The starting design was a 125-residue nanobody (VHH) directed at a helix-turn-helix transcriptional regulator from Endozoicomonas atrinae, whose sequence here may represent one domain of the protein. All structures and binding outcomes were computational predictions, and none was measured experimentally.

Target sequence: MITVKGNKYELDCLQVTPRQAEFIILLAEGHSQRQIAAMNGVSYQAVTARLSVVKEKLQANNAVEIVAICFAEGWMRKIQEETHG

Starting design: EVQLVESGGGLVQPGGSLRLSCAASGFTSSYYRMAWFRQAPGKEREGVSGILTGVNVTYYADSVKGRFTISSDNAKNTVYLQMNSLRPEDTAVYYCARVRPNAFPLSPTENVLYWGKGTLVTVSS

Modelled complex:
């Protein structure tokens, strides 16, 4: 299993591939699909196609619901600083 | 030409720490993929951790999660692997790698553009 960490959130790749998880993390952190395409050196259509596979796998209607499902299932969470050292 | 030079390997006791460095030359992109792989004797080379620089999205194999931290210093064109709580099973040659822009670094045969020469890490009492 791979864990993908952004600046605010981390996602365990239990039901999604690590490349799918990168896109989900970036969406959750406020990046547009066009920005994600630029960061990855791919077309917008390639990002949309990859997210469509995730939508089908998770039975999500849109990218917002993908993010919501990942949080609700406990695969994604806020990165926490330790509260006790 | 892109060159990757690892440093920081050595002998350390279980529970110890090491910091590996990978100095890169020959590229200046804002977003690029670097990874650390390792290969223990008699085993296949495996992906350990990766980073998409610029936005600093990081990736960790389950075996190193919580113990290893990948980071980058783009001003120095250098990627680091901070290895804490080292175990004997972490003993391996560690390789820095430049990964294809549209790939994830866990498959070294198809996704790696350039390999470093490797640095040996030995964890032994």
């Amino acid at each position: 299993m791979i864990t993908v960490k952004g600046n605010k959130y981390e996602l365990d790749c239990l039901q999604v591939t690590p490349r799918q998880a990168e896109f989900i993390i970036l969406l959750a952190e406020g990046h547009s699909q066009r920005q994600i395409a630029a960061m990855n050196g791919v077309s917008y259509q390639a990002v949309t196609a990859r997210l469509s596979v995730v939508k089908e796998k998770l039975q999500a209607n849109n990218a917002v619901e993908i993010v919501a499902i990942c949080f609700a299932e406990g695969w994604m969470r806020k990165i926490q600083e330790e509260t006790h050292g | 030409e892109v060159q990757l030079v690892e440093s920081g390997g050595g002998l350390v006791q279980p529970g110890g720490s090491l910091r590996l460095s990978c100095a890169a030359s020959g590229f200046t992109s804002s977003y690029y993929r670097m990874a650390w792989f390792r290969q223990a004797p008699g085993k296949e080379r495996e992906g350990v951790s990766g980073i998409l620089t610029g936005v600093n999205v990081t990736y960790y194999a389950d075996s190193v999660k919580g113990r290893f931290t990948i980071s980058s210093d783009n001003a120095k064109n250098t990627v680091y692997l901070q290895m804490n709580s080292l175990r004997p099973e972490d003993t391996a040659v560690y390789y820095c790698a430049r990964v294809r822009p549209n790939a994830f670094p866990l498959s070294p045969t198809e996704n790696v553009l350039y390999w470093g020469k490797g640095t040996l890490v030995t964890v032994s009492s």

Residues are numbered sequentially along each chain, without an antibody numbering scheme. In the starting model, binder T58 (CDR2) and the framework residues Y60 and D62 formed backbone-to-backbone hydrogen bonds with target K5, T3 and M1, respectively, pairing with the target's N-terminal strand and the residue leading into it. Framework K65 hydrogen-bonded to target T3 and formed a salt bridge with target D12, while lying near the like-charged target R77. Binder Y59 (CDR2) rested against target I2, V4, P18 and E22 and hydrogen-bonded to the last of these.

On the target's helices, binder R33 (CDR1) formed a salt bridge with E22 and a hydrogen bond to N40. Binder Y31 and V55 lay against target M39, and binder V57 against target L26. In CDR3, N102 engaged target R19 and V42, F104 covered target I2 and P18, and L106 also met target I2.

Every mutation below was made in the binder and compared with the parent, meaning the best design up to that trial.

## Trial 1: V57I

V57I, in CDR2, was predicted to be strongly deleterious. The parent's valine lay against target L26. Isoleucine keeps the branched, nonpolar character and adds only a methylene group, yet the variant could not be placed on the target with confidence. Limited room at this site was one possible cause, and the mutation was dropped.

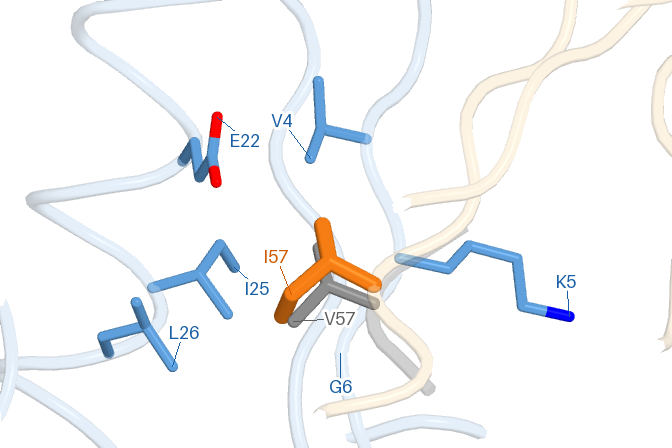
V57I near target V4, K5, E22 and L26, with the old side chain in gray, the new one in orange and target residues in blue. In every panel, a dashed line is a polar contact in that particular model; the text counts only contacts that most of the models share.

## Trial 2: Y31R

The CDR1 mutation Y31R was disfavored by the calculation. Tyrosine had rested on target M39, and no reliable binding mode emerged with arginine. An aromatic ring plausibly made a better partner for methionine than a flexible, charged side chain. Y31 was retained.

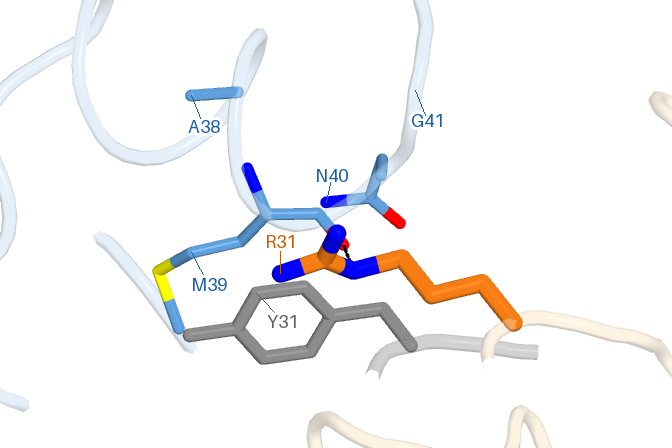
Y31R beside target A38, M39, N40 and G41.

## Trial 3: N102L

N102L, in CDR3, scored far below the parent. Asparagine had hydrogen-bonded to target R19 through both side chain and backbone and had leaned on target V42. The variant's placement was uncertain, but leucine cannot accept a side-chain hydrogen bond from arginine, which may explain the loss. The parent was unchanged.

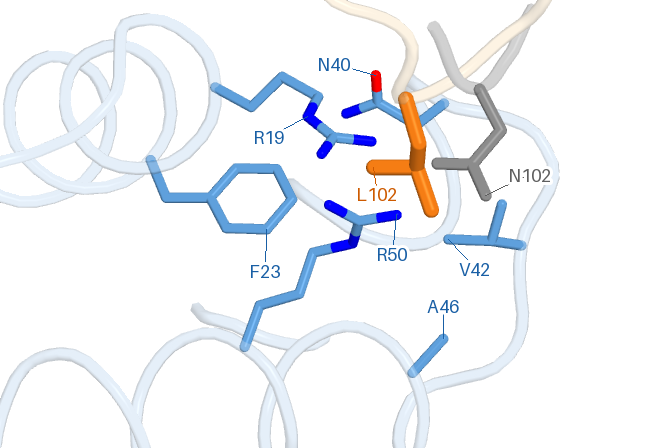
N102L with target R19, N40, V42 and R50 among its neighbors.

## Trial 4: F104E

F104E, also in CDR3, was predicted to improve binding. Phenylalanine had covered target I2 and P18. Glutamate instead hydrogen-bonded to target T17 and to the backbone of target R19, while lying against R19. Elsewhere, binder R33 came into contact with target R19, and binder P105 with target P18.

T17 leads into the helix that carries P18 and R19. The first turn of a helix exposes backbone NH groups, so the carboxylate probably served as a cap that an aromatic ring could not provide. This variant became the parent.

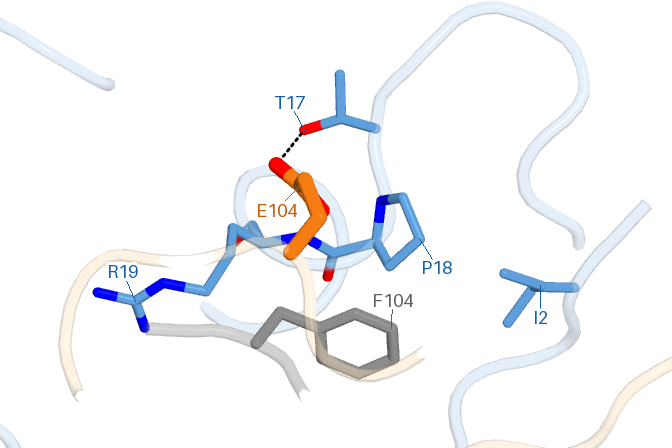
F104E next to target I2, T17, P18 and R19.

## Trial 5: V57A

The calculation strongly disfavored V57A in CDR2. In this parent, valine only grazed target V4, K5, E22 and L26, and the alanine variant had no dependable docked structure. Such light contacts did not account for so large an effect, although valine may have filled space or supported the local backbone in a way alanine could not. V57 was kept.

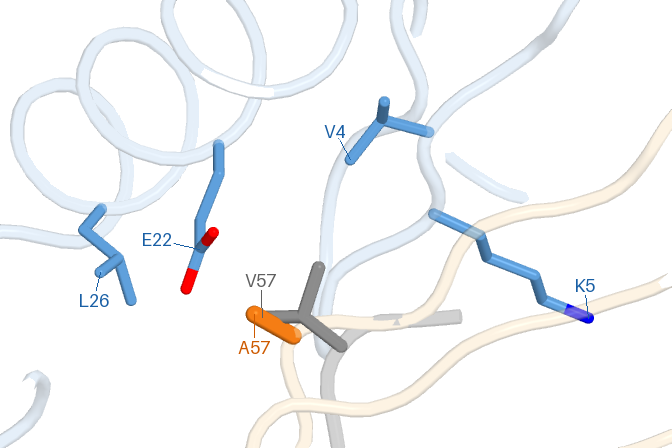
V57A facing target V4, K5, E22 and L26.

## Trial 6: V57E

V57E was predicted to impair binding severely. The parent's valine lightly touched target V4, K5, E22 and L26, whereas the variant's position on the target was unresolved. A carboxylate here would lie near the acidic E22 and the nonpolar V4 and L26, probably a poor environment despite the nearby K5. The mutation was discarded.

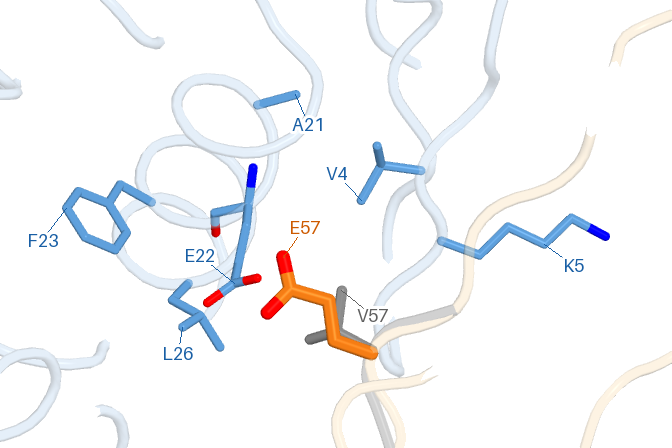
V57E, laid onto the parent's pose, near target V4, K5, E22 and L26.

## Trial 7: P108G

P108G, in CDR3, scored above the parent. Neither proline nor glycine made a persistent contact with the target, so the contacts did not explain the result. Freeing the backbone from the proline ring may have let the loop settle more favorably. The mutation was carried forward together with F104E.

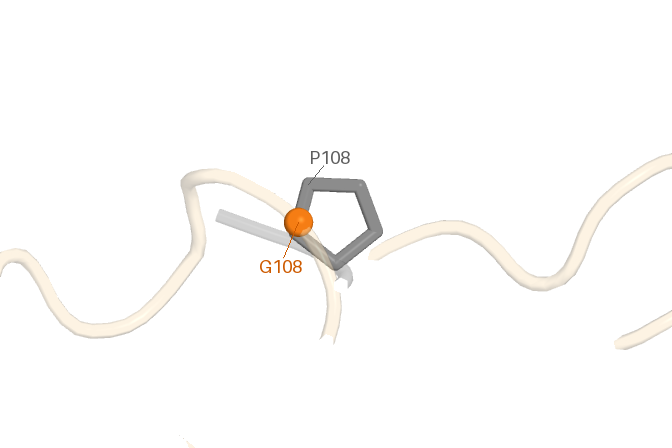
P108G, with no target residue close enough to be drawn.

## Trial 8: N102D

The CDR3 mutation N102D was predicted to be neutral. In this parent, asparagine made only glancing contact with target R19, N40, V42 and R50, and aspartate just brushed R19 and R50. A negative charge near these arginines thus brought no evident benefit. Taken with N102L, which was tested in an earlier parent, this suggested that a small polar side chain suited the site. N102 remained.

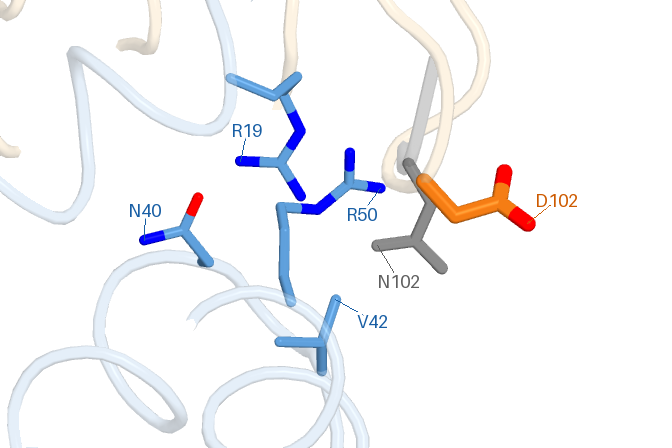
N102D among target R19, N40, V42 and R50.

## Trial 9: V57I

V57I, now made in the parent carrying F104E and P108G, scored far below that parent. Valine and isoleucine both lay against target E22 and L26, so the contacts offered no explanation. With a larger, a smaller and a charged replacement all strongly disfavored, the site appeared to require the particular size and shape of valine, which stayed in place.

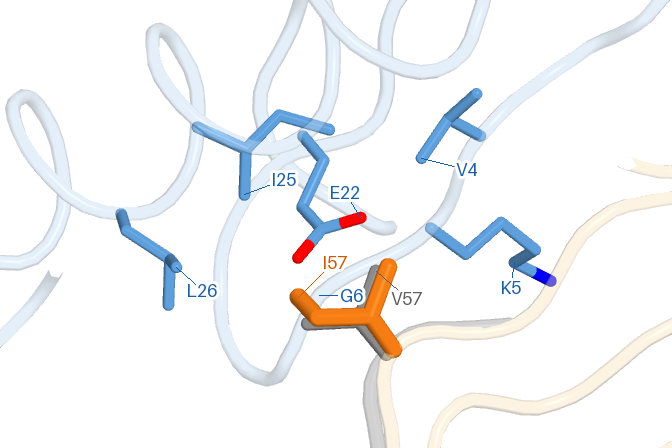
V57I with target V4, K5, E22 and L26 nearby.

## Trial 10: R33G

R33G, in CDR1, was predicted to be highly deleterious. Arginine had formed a salt bridge with target E22 and a hydrogen bond to target N40, and had lain against target R19 despite their like charges. Glycine kept no stable contact.

Binder Y31 gained contact with target N40, and binder L52 with target E22. However, binder V57 lost its packing on target L26, and binder P101 lost its backbone hydrogen bond to target R19. The arginine's polar bonds seemed to anchor the surrounding interface, and R33 was retained.

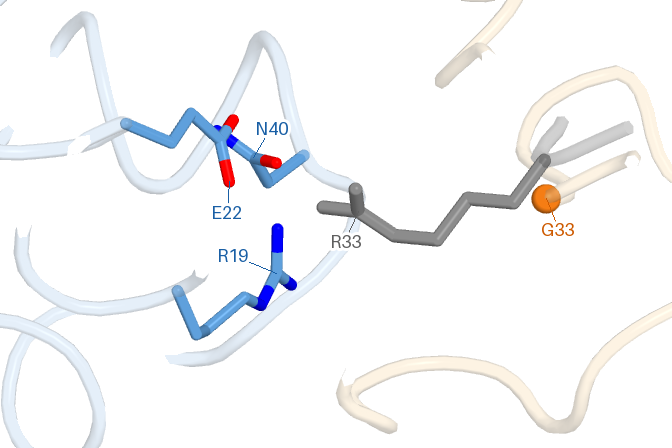
R33G opposite target R19, E22 and N40.

## Trial 11: T58N

T58N, in CDR2, was strongly disfavored by the calculation. The backbone hydrogen bond with target K5 persisted, and binder N56 gained a hydrogen bond to target N7, so the contacts did not reveal the cause. Threonine is β-branched and favors extended backbones more than asparagine does, which may have mattered for pairing with the target strand. The mutation was not kept.

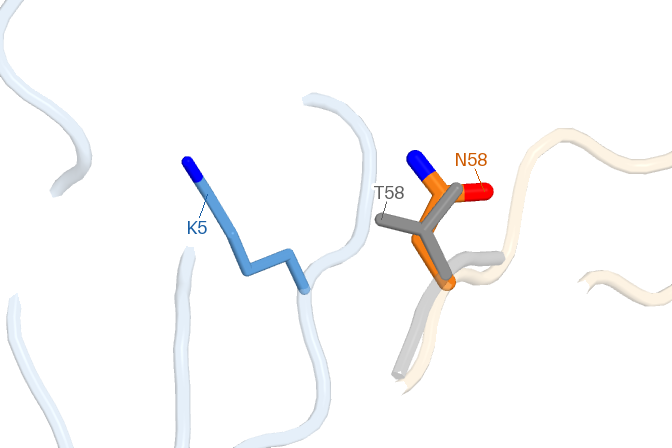
T58N alongside target K5.

## Trial 12: V55F

The CDR2 mutation V55F was predicted to impair binding markedly. Valine had rested on target M39, and phenylalanine extended this contact to target L26 and H31. The wider contact did not translate into a better prediction, perhaps because the bulky ring disturbed the fit of neighboring residues. The parent kept V55.

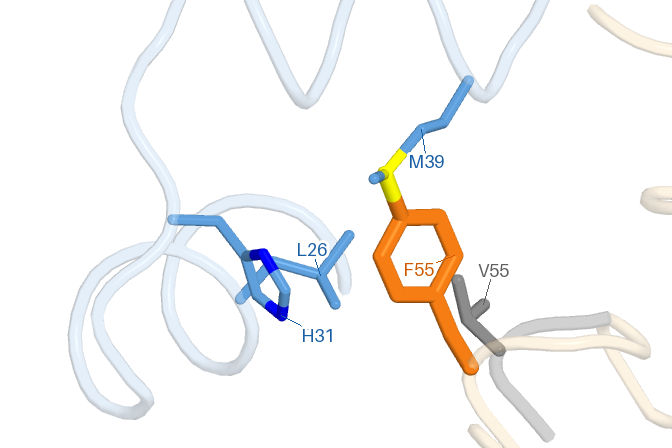
V55F against target L26, H31 and M39.

## Trial 13: L52R

L52R, in CDR2, scored far below the parent. Leucine had sat at the edge of contact with target E22 and M39, and the variant yielded no trustworthy complex. Although arginine could in principle pair with E22, binder R33 already did so, and a further long, cationic side chain may have crowded the site. The mutation was dropped.

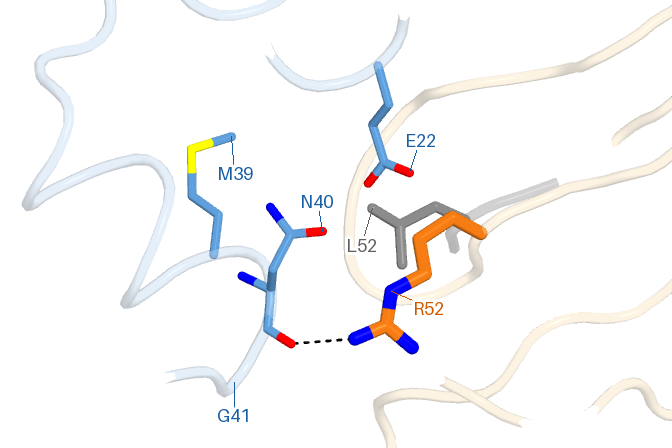
L52R near target E22, M39, N40 and G41.

## Trial 14: A103W

A103W, in CDR3, was predicted to be deleterious. Alanine and tryptophan each made only marginal contact with target R19, so the large ring found no new surface to cover. The contacts did not otherwise explain the decline, and A103 was retained.

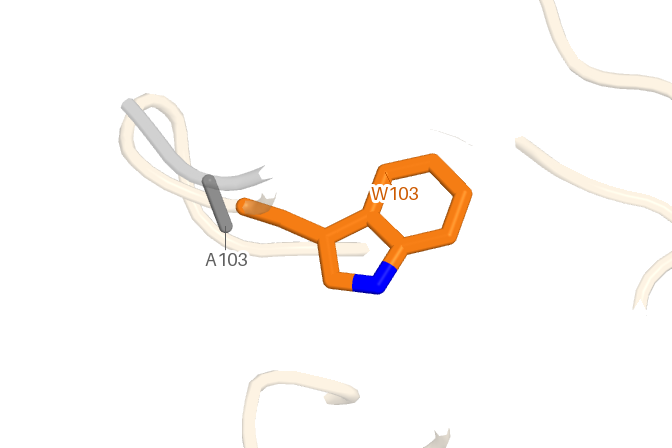
A103W, shown without target residues because none was close enough to be drawn.

## Trial 15: P101L

The calculation favored P101L in CDR3. Proline had made a backbone hydrogen bond to target R19, whereas leucine lay against target N40. Binder R33 also ceased to pack on target R19, although these like charges remained close. The new packing, a less constrained backbone or looser contact between the arginines could each have contributed. This variant became the parent.

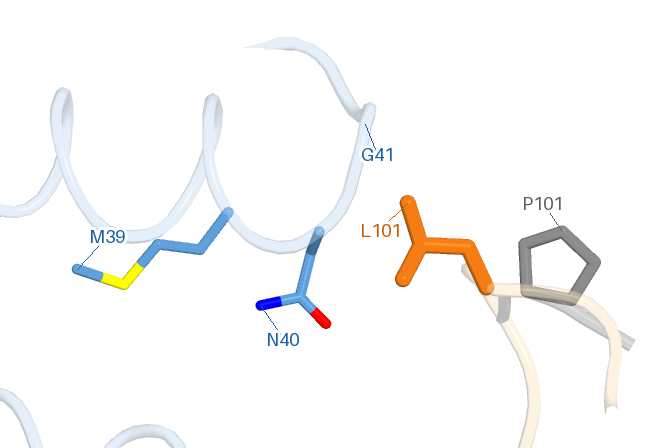
P101L beside target M39, N40 and G41.

## Trial 16: L52H

L52H, in CDR2, was predicted to be strongly deleterious. Leucine had only skimmed target E22, M39 and N40. Histidine pressed against E22 and M39 and hydrogen-bonded to E22 and to the M39 backbone, while binder N102 lost its packing on target V42.

As with arginine, a polar replacement fared poorly, this time despite new hydrogen bonds. Leucine may have served mainly as a nonpolar filler that let its neighbors sit well, and it was kept.

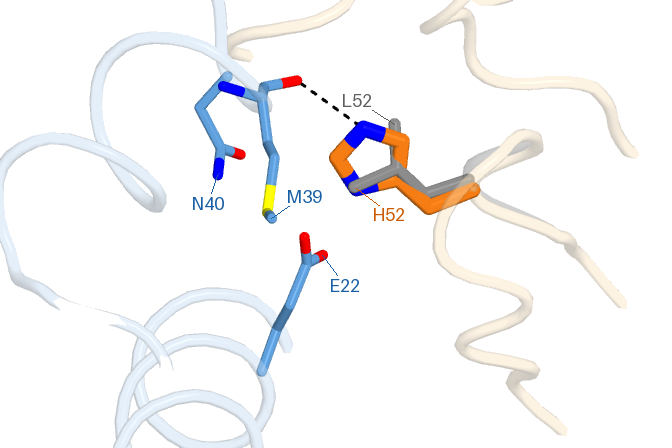
L52H facing target E22, M39 and N40.

## Trial 17: E104F

E104F, which restored the starting CDR3 residue, scored far below the parent. Phenylalanine lay against target I2, P18 and R19 but could not replace glutamate's hydrogen bonds to target T17 and the R19 backbone. Binder N102 exchanged its side-chain hydrogen bond to target R19 for a backbone one and lost its packing on target V42. Binder V57 no longer packed on target E22. The result agreed with trial 4 and supported a capping role for E104, which was retained.

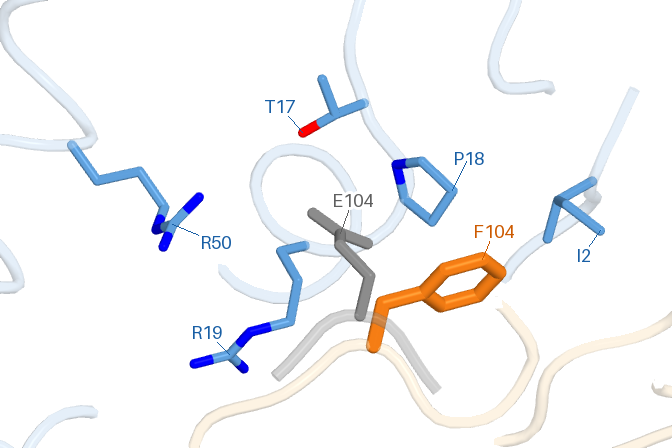
E104F next to target I2, T17, P18, R19 and R50.

## The final design

The best design carried P101L, F104E and P108G, all in CDR3. It scored far above the starting design, and its interface was predicted with confidence.

Final design: EVQLVESGGGLVQPGGSLRLSCAASGFTSSYYRMAWFRQAPGKEREGVSGILTGVNVTYYADSVKGRFTISSDNAKNTVYLQMNSLRPEDTAVYYCARVRLNAEPLSGTENVLYWGKGTLVTVSS

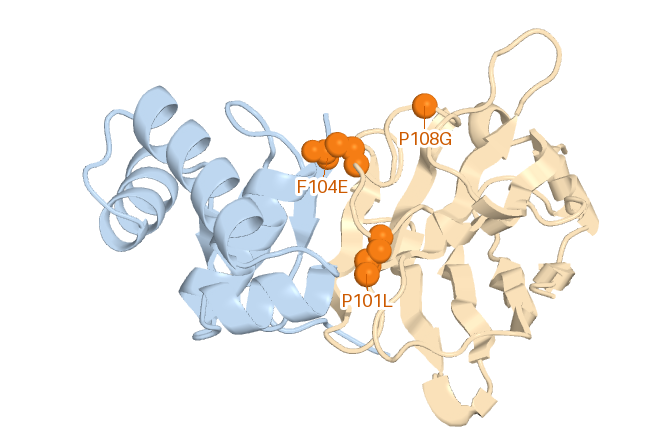
The final complex, with the target in pale blue, the binder in pale orange and the side chains that differ from the start as orange spheres.

## What the predictions favored against this target

The modelled interface rested on backbone pairing of binder T58, Y60 and D62 with target K5, T3 and M1, with threonine preferred over asparagine at 58. Binder Y59, K65 and L106 supported this region, although they were never varied. On the helices, the predictions favored arginine at binder position 33 for target E22 and N40, and glutamate at 104 for target T17 and the R19 backbone. A small polar residue suited position 102, near target R19. Around target L26 and M39, they favored tyrosine at binder position 31, valine at 55 and 57, and leucine at 52. Leucine at 101, against target N40, and glycine at 108, without lasting target contact, were both preferred over proline.

The predictions argued against removing the R33 side chain, placing the nonpolar residues tested at 102 or 104, or introducing arginine at 31 or a polar residue at 52. They also disfavored aromatic bulk at 55 and 103 and every replacement tried at 57. Additional contacts alone did not ensure better predicted binding, and the favored designs combined compact nonpolar packing with well-placed polar partners for target T17, R19 and E22.